Substitutions in a minibinder against a Blastococcus universal stress protein

The target is a universal stress protein family protein from Blastococcus.

Target sequence: MFTSIVVALKENQPHEPLLELARKAARSPARLHLVTLVRVGTEDDEIQRLRRTERSLEQQAEALTTEGYETSWEASIVAVSAAVDLVRIAATRESDLMVIGLAKRTRVGKALMGSDAQRILLSAECPVLVRQLHGM

Starting binder sequence: MVRVVKVGEARFHFEDDPISFNIPVTVPASSPEEAKRLAKEEARKVVEELARNLGLESVSFLRMEIEEVEEVSEEERRRR

Predicted structure:
């Protein structure tokens, strides 16, 4: 178990804490699929962010390949919602673990999880590992 | 009959961050009580394996939320 992992890497979150968690959770040999879903913005901004994301994911995947993982990556602009897109990606790849991060919380503990994270937890067909990341 | 059980979450700390683990479990069960027992047993094994892989000393909380999804006929497929 934990041999086919999807790691959701947001543009404005630190990635290494999620990659480290995924590496530690994985049972060798493992496949790691790195996914960034780029949010809608102005057309020029979207394209530039997508290209930057593709370069970043490729570099991060290459580092993991050097560590002995089978790796792949995917960057795209959100089509329906981040939750729907991500759950479909995990199902298509037959993932047995999904890793996601939560970067912000309210002072009273209300999650800034938002509807996307909640929908992921309700609709995912595999275990979901959530890391609550420290903010700045 | 196959039942889908959503196991809430197990909580840990990893490098000073809270982490949680949400586990959907599908079990072959004929009753809700059997489904709950089988799902807890399976979820515990998964949580224990994760904790071992992460080198975690303890699991601070395990909560079960059971949601049953039965197969329905075409006539019962209509939603409210």
């Amino acid at each position: 178990m934990f041999t086919s992992i999807v790691v959701a890497l947001k543009e404005n979150q630190p990635h290494e804490p999620l990659l480290e968690l995924a590496r530690k959770a994985a049972r060798s040999p493992a496949r790691l699929h790195l996914v960034t879903l780029v949010r809608v913005g102005t057309e020029d901004d979207e394209i530039q962010r997508l290209r930057r994301t593709e370069r970043s994911l490729e570099q991060q995947a290459e580092a993991l390949t050097t560590e002995g993982y089978e790796t792949s990556w995917e960057a795209s602009i959100v089509a329906v919602s981040a939750a729907v897109d991500l759950v479909r990606i995990a199902a298509t790849r037959e993932s047995d673990l999904m890793v996601i991060g939560l970067a912000k919380r309210t002072r009273v503990g209300k999650a800034l999880m938002g509807s996307d994270a909640q929908r992921i937890l309700l609709s995912a067909e595999c275990p979901v590992l959530v890391r609550q990341l420290h903010g700045m | 009959m196959v039942r889908v059980v959503k196991v809430g979450e197990a909580r840990f700390h990893f490098e000073d961050d809270p982490i949680s683990f949400n586990i959907p479990v599908t079990v072959p069960a004929s009753s809700p009580e059997e489904a709950k027992r089988l799902a807890k047993e399976e979820a515990r094994k998964v949580v224990e394996e994760l904790a071992r892989n992460l080198g975690l000393e303890s699991v601070s909380f395990l909560r079960m939320e059971i949601e049953e999804v039965e197969e329905v006929s075409e006539e019962e497929r209509r939603r409210r």

All structures and outcomes here are computed by a model, and none has been tested experimentally.

Design 1. Binder Lys6 goes to Tyr, Phe14 to Tyr and Pro24 to Ile. The model rates this far less likely to bind than the starting design, the first incumbent. Originally, Lys6 hydrogen-bonds to the backbone of target Leu122, Phe14 rests on target Glu20, Leu21, Lys24 and Arg131, and Pro24 meets target Glu125 to Pro127. The variant cannot be placed reliably, so the responsible substitution is unknown.

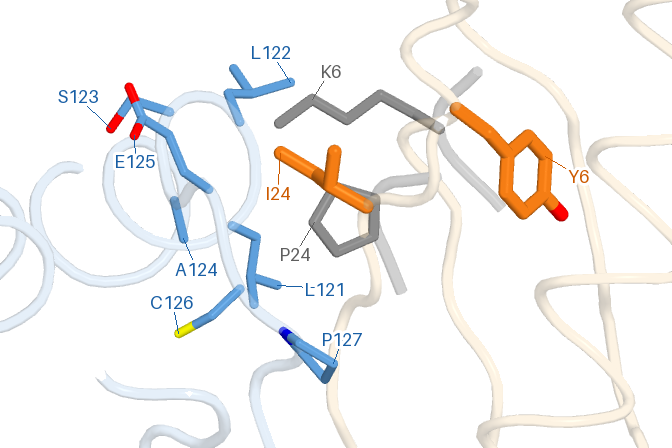
Pro24 to Ile and Lys6 to Tyr, overlaid on the earlier pose near target Leu121 to Pro127, with old side chains gray, new ones orange and target residues blue. Throughout, dashed lines are the polar contacts of just the one model drawn; the text follows the consensus of the predictions, so the two can differ.

Design 2. Binder Glu15 goes to Lys, Ile19 to Arg and Ser20 to Asn. Predicted binding becomes far less likely. In the incumbent, Glu15 forms a salt bridge with target Arg131, Ile19 touches target Leu21 and Arg131, and Ser20 pairs with the backbone of target Val130. No dependable pose emerges, though new positive charges near that arginine are plausibly repelled.

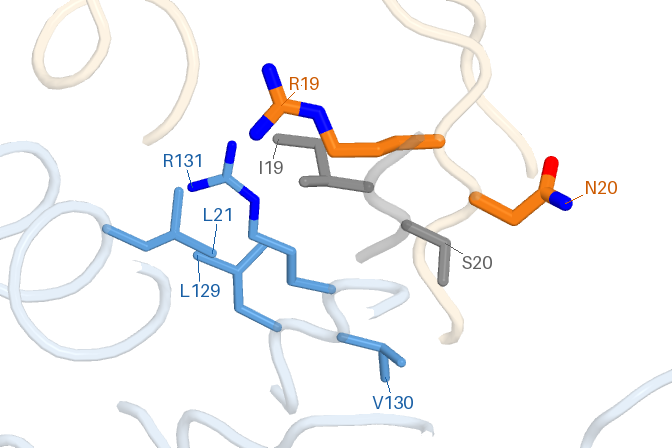
Ile19 to Arg and Ser20 to Asn, with target Leu21, Val130 and Arg131.

Design 3. Binder Glu9 and Glu49 both go to Val. By the model, this design is more likely to bind, and it becomes the incumbent. Position 9, in the first strand, has no lasting target contact either way. In the helix, Val49 keeps target Phe2 but gives up target Met1 and a salt bridge to target Arg27. A nonpolar neighbor may suit the phenylalanine, and valine generally suits strands, but neither effect is isolated.

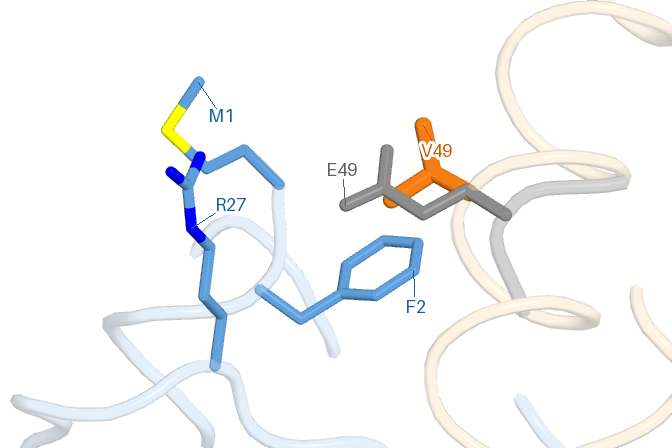
Glu49 to Val, with target Met1, Phe2 and Arg27.

Design 4. Binder Pro18 goes to Gly and Ser20 to Ile. The modelled chance of binding falls sharply. Both second-strand positions keep their backbone hydrogen bonds, to target Gln132 and Val130 respectively. However, the proline's packing against Gln132 disappears, and binder Phe14 leaves target Leu21 and Lys24. Replacing a rigid ring with flexible glycine may loosen the strand and the neighboring loop.

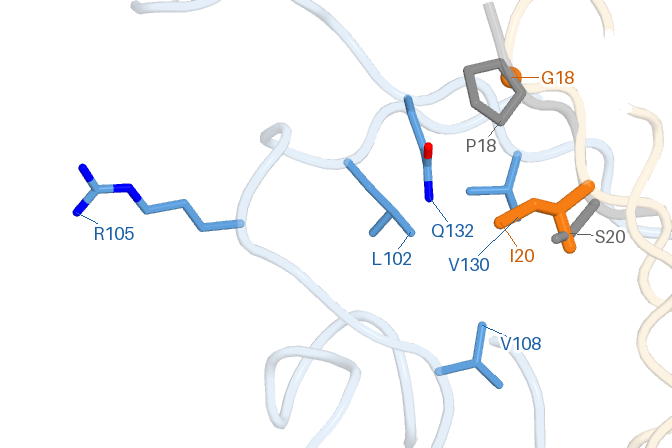
Ser20 to Ile and Pro18 to Gly, with target Val108, Val130 and Gln132.

Design 5. Binder Ser20 goes to Ile, Asn22 to Ala and Leu50 to Val. This combination is much less likely to bind, according to the model. Ile20 adds contact with target Met113 and Val130, and Ala22 preserves the asparagine's contacts. The shorter Val50 still reaches target Phe2 but not Ala25 or Leu129, perhaps leaving a hydrophobic gap under the binder's helix. Binder Pro18 also loses its backbone bond to target Gln132.

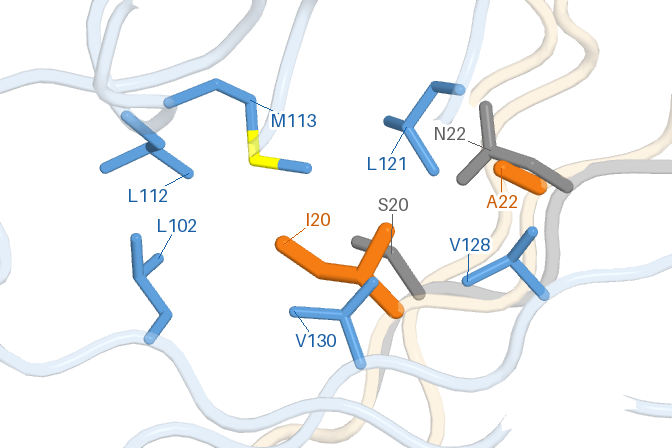
Ser20 to Ile and Asn22 to Ala, with target Met113, Leu121, Val128 and Val130.

Design 6. Binder Gly8 goes to Val, Phe21 to Leu and Asn22 to Ala. The model finds binding more likely, and all three substitutions enter the incumbent. Position 8 stays off the target. Where Phe21 touched target Phe2, Leu97 and Pro127 to Leu129, the leucine retains only Leu129. Ala22 keeps target Leu121 and the backbone bond to target Val128, while binder Arg11 and Ser20 newly engage target Val108. The substituted residues gain no contacts, so the benefit may come from a steadier first strand or an easier fit.

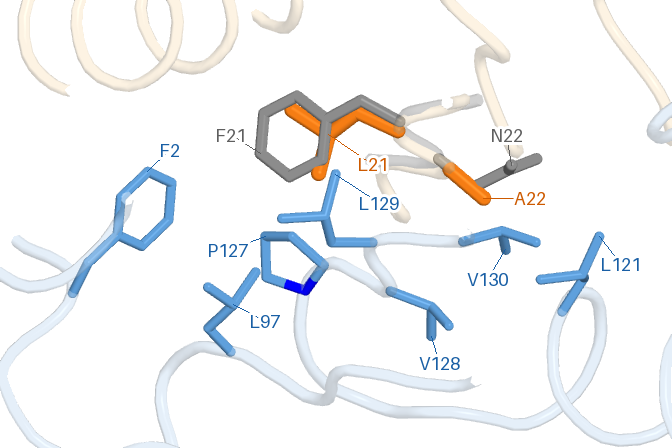
Phe21 to Leu and Asn22 to Ala, with target Phe2, Leu97, Leu121 and Pro127 to Val130.

Design 7. Binder His13 goes to Thr and Ser20 to Ile. The predicted likelihood of binding is essentially unchanged, and the incumbent stays. Neither residue at position 13 engages the target. Ile20 keeps the backbone bond to target Val130, but both it and binder Arg11 lose target Val108, suggesting that those recently gained contacts are dispensable.

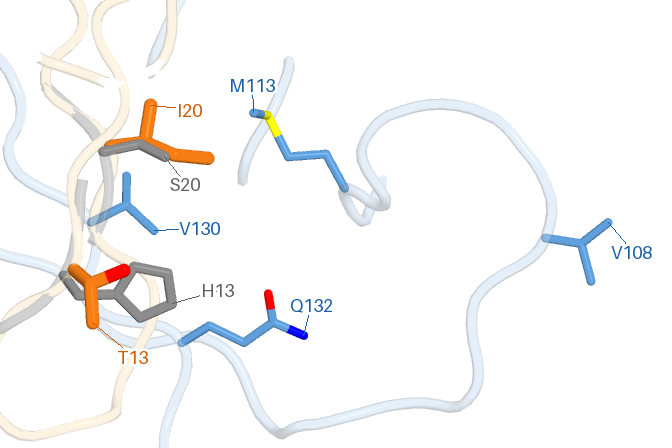
Ser20 to Ile and His13 to Thr, with target Val108, Val130 and Gln132.

Design 8. Binder Pro18 to Gly and Ser20 to Ile are repeated on the current incumbent. The result is less likely to bind, by the model. Backbone pairing survives and binder Glu15 gains a salt bridge to target Lys24, but packing on target Gln132 and Val108 is lost. Since Ile20 is tolerated in design 7, the glycine is the likelier cause.

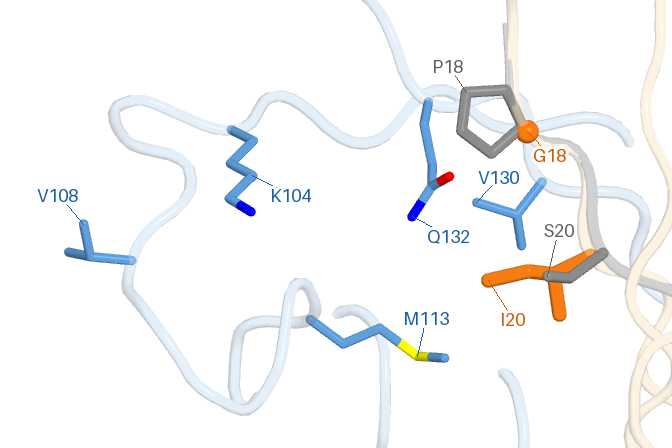
Ser20 to Ile and Pro18 to Gly, with target Lys104, Val108, Val130 and Gln132.

Design 9. Binder Glu15 goes to Ala, Asp16 to Tyr and Ala22 to Gly. The model lowers the odds of binding. Ala15 only grazes target Arg131, forfeiting the salt bridge, and loop position 16 has no stable contact before or after. Gly22 still pairs with target Val128 but lacks a side chain to lay against target Leu121. Either loss could matter.

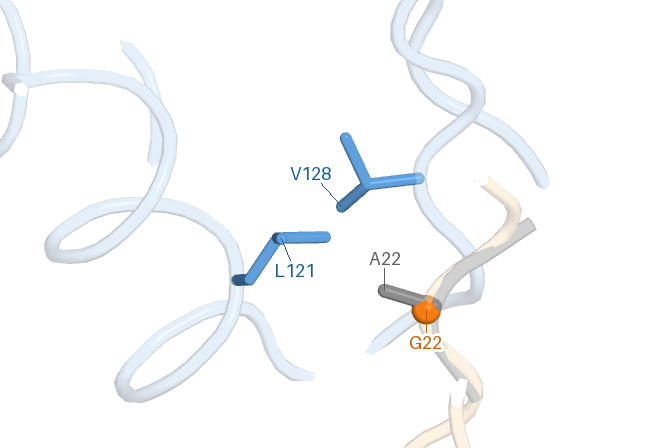
Ala22 to Gly, with target Leu121 and Val128.

Design 10. Binder Ser20 goes to Ile and Leu62 to Ala. This design is about as likely to bind as the incumbent in the prediction, and is not adopted. Loop position 62 remains clear of the target. Ile20 keeps the serine's contacts and adds packing on target Val130, so extra hydrophobic contact here brings no evident benefit.

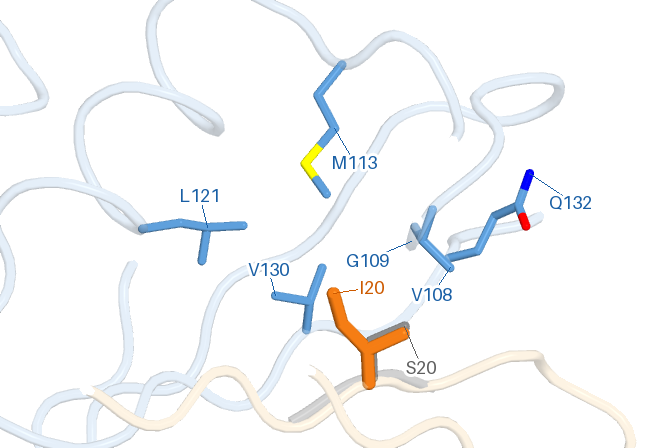
Ser20 to Ile, with target Val108, Met113, Leu121 and Val130.

Design 11. Binder Pro18 goes to Gly and Glu68 to Val. Binding is predicted to be much less likely. Loop position 68 makes no sustained contact in either form. Gly18 again keeps only the backbone bond to target Gln132, the binder shifts position, and its Phe14 leaves target Glu20 and Leu21. This supports a role for the proline, although Val68 may contribute indirectly.

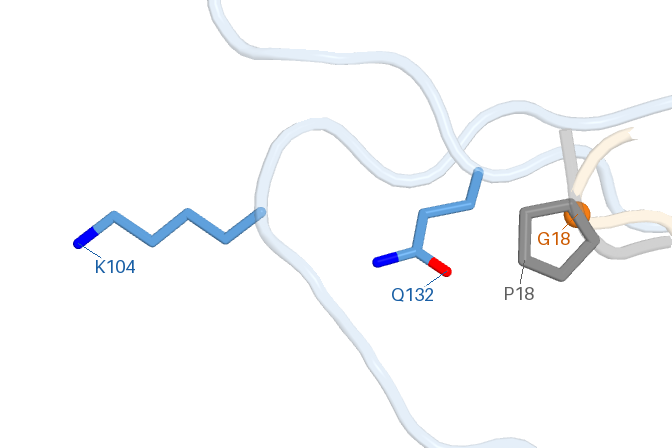
Pro18 to Gly, with target Lys104 and Gln132.

Design 12. Binder Arg11 goes to Gly, Ser20 to Trp and Asn53 to Phe. The model considers the variant less likely to bind. Trp20 extends the serine's contact with target Val108 to Leu102, Leu121 and Val130, while Gly11 drops the hydrogen bond to Val108. Phe53 exchanges packing and a backbone-directed hydrogen bond at target Ala25 for contact with target Met1. Binder Val46 and Val49 both leave target Phe2, so poorer seating of the helix may outweigh the tryptophan's packing.

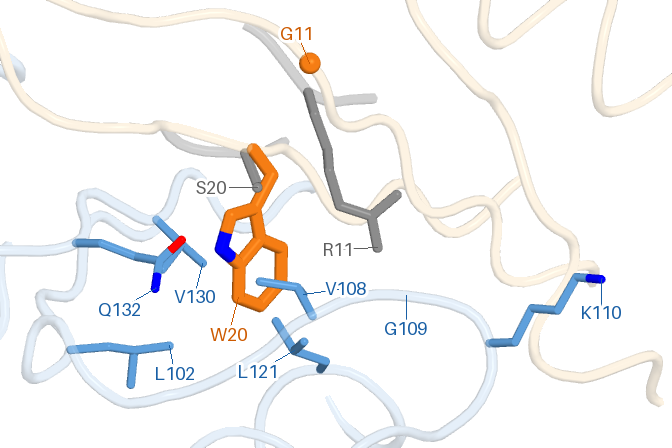
Ser20 to Trp and Arg11 to Gly, with target Leu102, Val108, Leu121 and Val130.

Design 13. Binder Pro18 goes to Gly and Ile19 to Leu. The computed chance of binding declines. Leu19 retains target Leu21 and Arg131 and adds target Leu129. Gly18 once more loses packing on target Gln132, and binder Phe14 parts from target Glu20 and Leu21. The pattern resembles the earlier Gly18 designs, leaving the leucine's own effect uncertain.

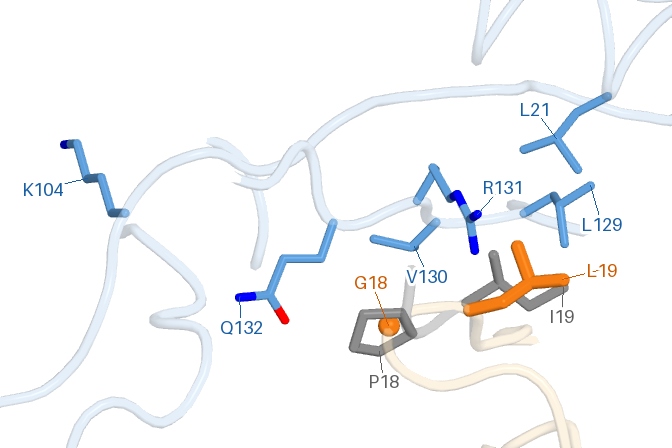
Ile19 to Leu and Pro18 to Gly, with target Leu21, Leu129, Arg131 and Gln132.

Design 14. Binder Ile19 goes to His, Leu21 to Ile and Leu50 to Glu. By the model, binding is far less likely. In the incumbent, these side chains together cover target Phe2, Leu21, Ala25, Leu129 and Arg131. The variant has no trustworthy pose, but burying a polar ring and a carboxylate on this mostly nonpolar surface would probably be costly.

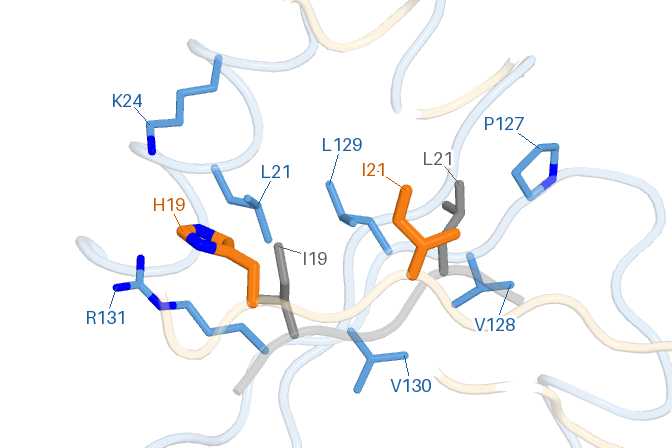
Ile19 to His and Leu21 to Ile, with target Leu21, Leu129 and Arg131.

Design 15. Binder Asp17 goes to Asn, Val49 to Phe and Leu54 to Asp. The predicted likelihood of binding drops steeply. Neutral Asn17 loses the salt bridge and merely brushes target Arg131 and His134. Phe49 touches target Met1 but no longer Phe2, and Asp54 abandons the leucine's contacts with target Leu21, Lys24 and Ala25. Both charge pairing and hydrophobic cover are reduced, and their effects cannot be separated.

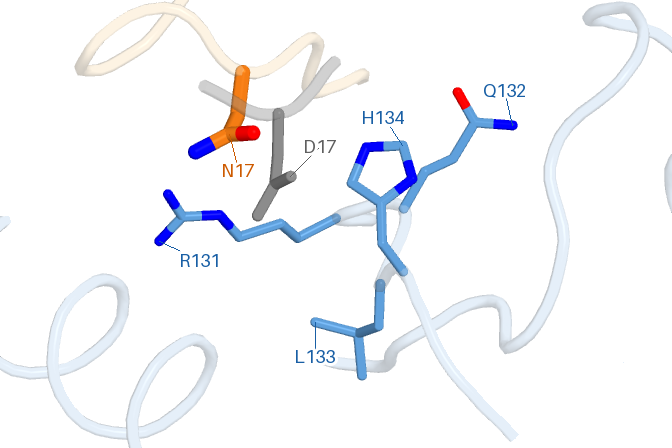
Asp17 to Asn, with target Arg131 to His134.

Design 16. Binder Ile19 goes to Phe, Ser20 to Lys and Glu68 to Ile. The model judges this far less likely to bind. Phe19 adds target Leu129, Lys20 trades target Val108 for packing on Met113 and Val130, and position 68 remains uninvolved. Binder Phe14 loses target Glu20 and Leu21. The new ring may crowd it, or the lysine's charge may suit its nonpolar neighbors poorly.

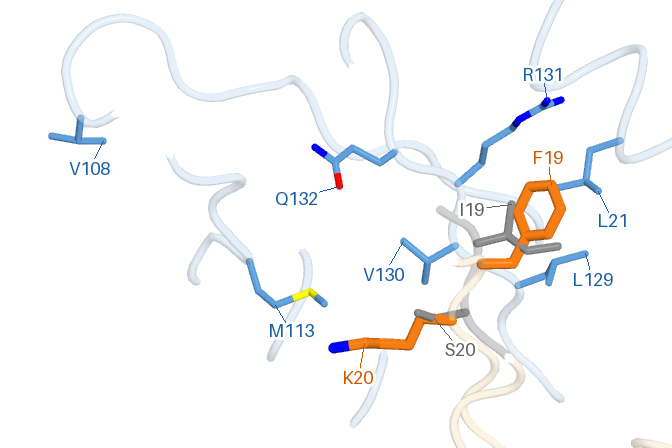
Ser20 to Lys and Ile19 to Phe, with target Leu21, Met113, Leu129 and Val130.

The best overall is design 6, carrying Gly8 to Val, Glu9 to Val, Phe21 to Leu, Asn22 to Ala and Glu49 to Val. The model places it confidently and rates it far more likely to bind than the starting design.

Final binder sequence: MVRVVKVVVARFHFEDDPISLAIPVTVPASSPEEAKRLAKEEARKVVEVLARNLGLESVSFLRMEIEEVEEVSEEERRRR

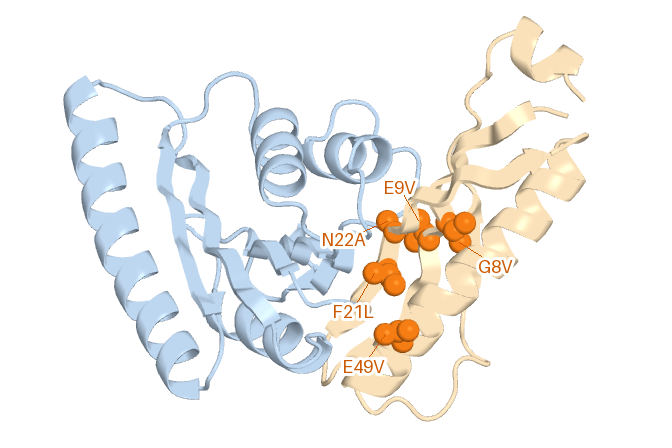
The final complex, with the target pale blue, the binder pale orange and side chains that differ from the start as orange spheres.

The predictions favor a binder strand whose positions 18, 20 and 22 pair with the backbone of target Gln132, Val130 and Val128. Along it, they favor proline at 18, aliphatic residues at 19 and 21, and alanine at 22 against target Leu121. Position 20 accepts serine or isoleucine. Nearby, binder Phe14 covers target Leu21, and acidic side chains at 15 and 17 complement target Arg131. On the binder's helix, the favored arrangement has valines at 46 and 49 over target Met1 and Phe2, leucines at 50 and 54 around target Ala25, and Asn53 bonding to that alanine's backbone.

Glycine at binder position 18 is the most consistently disfavored choice. Positive charge near target Arg131, lost acidic partners for it, and shortened or charged replacements for the helix leucines also appear worth avoiding, though each is seen only alongside other substitutions. Additional contacts alone do not reliably make predicted binding more likely.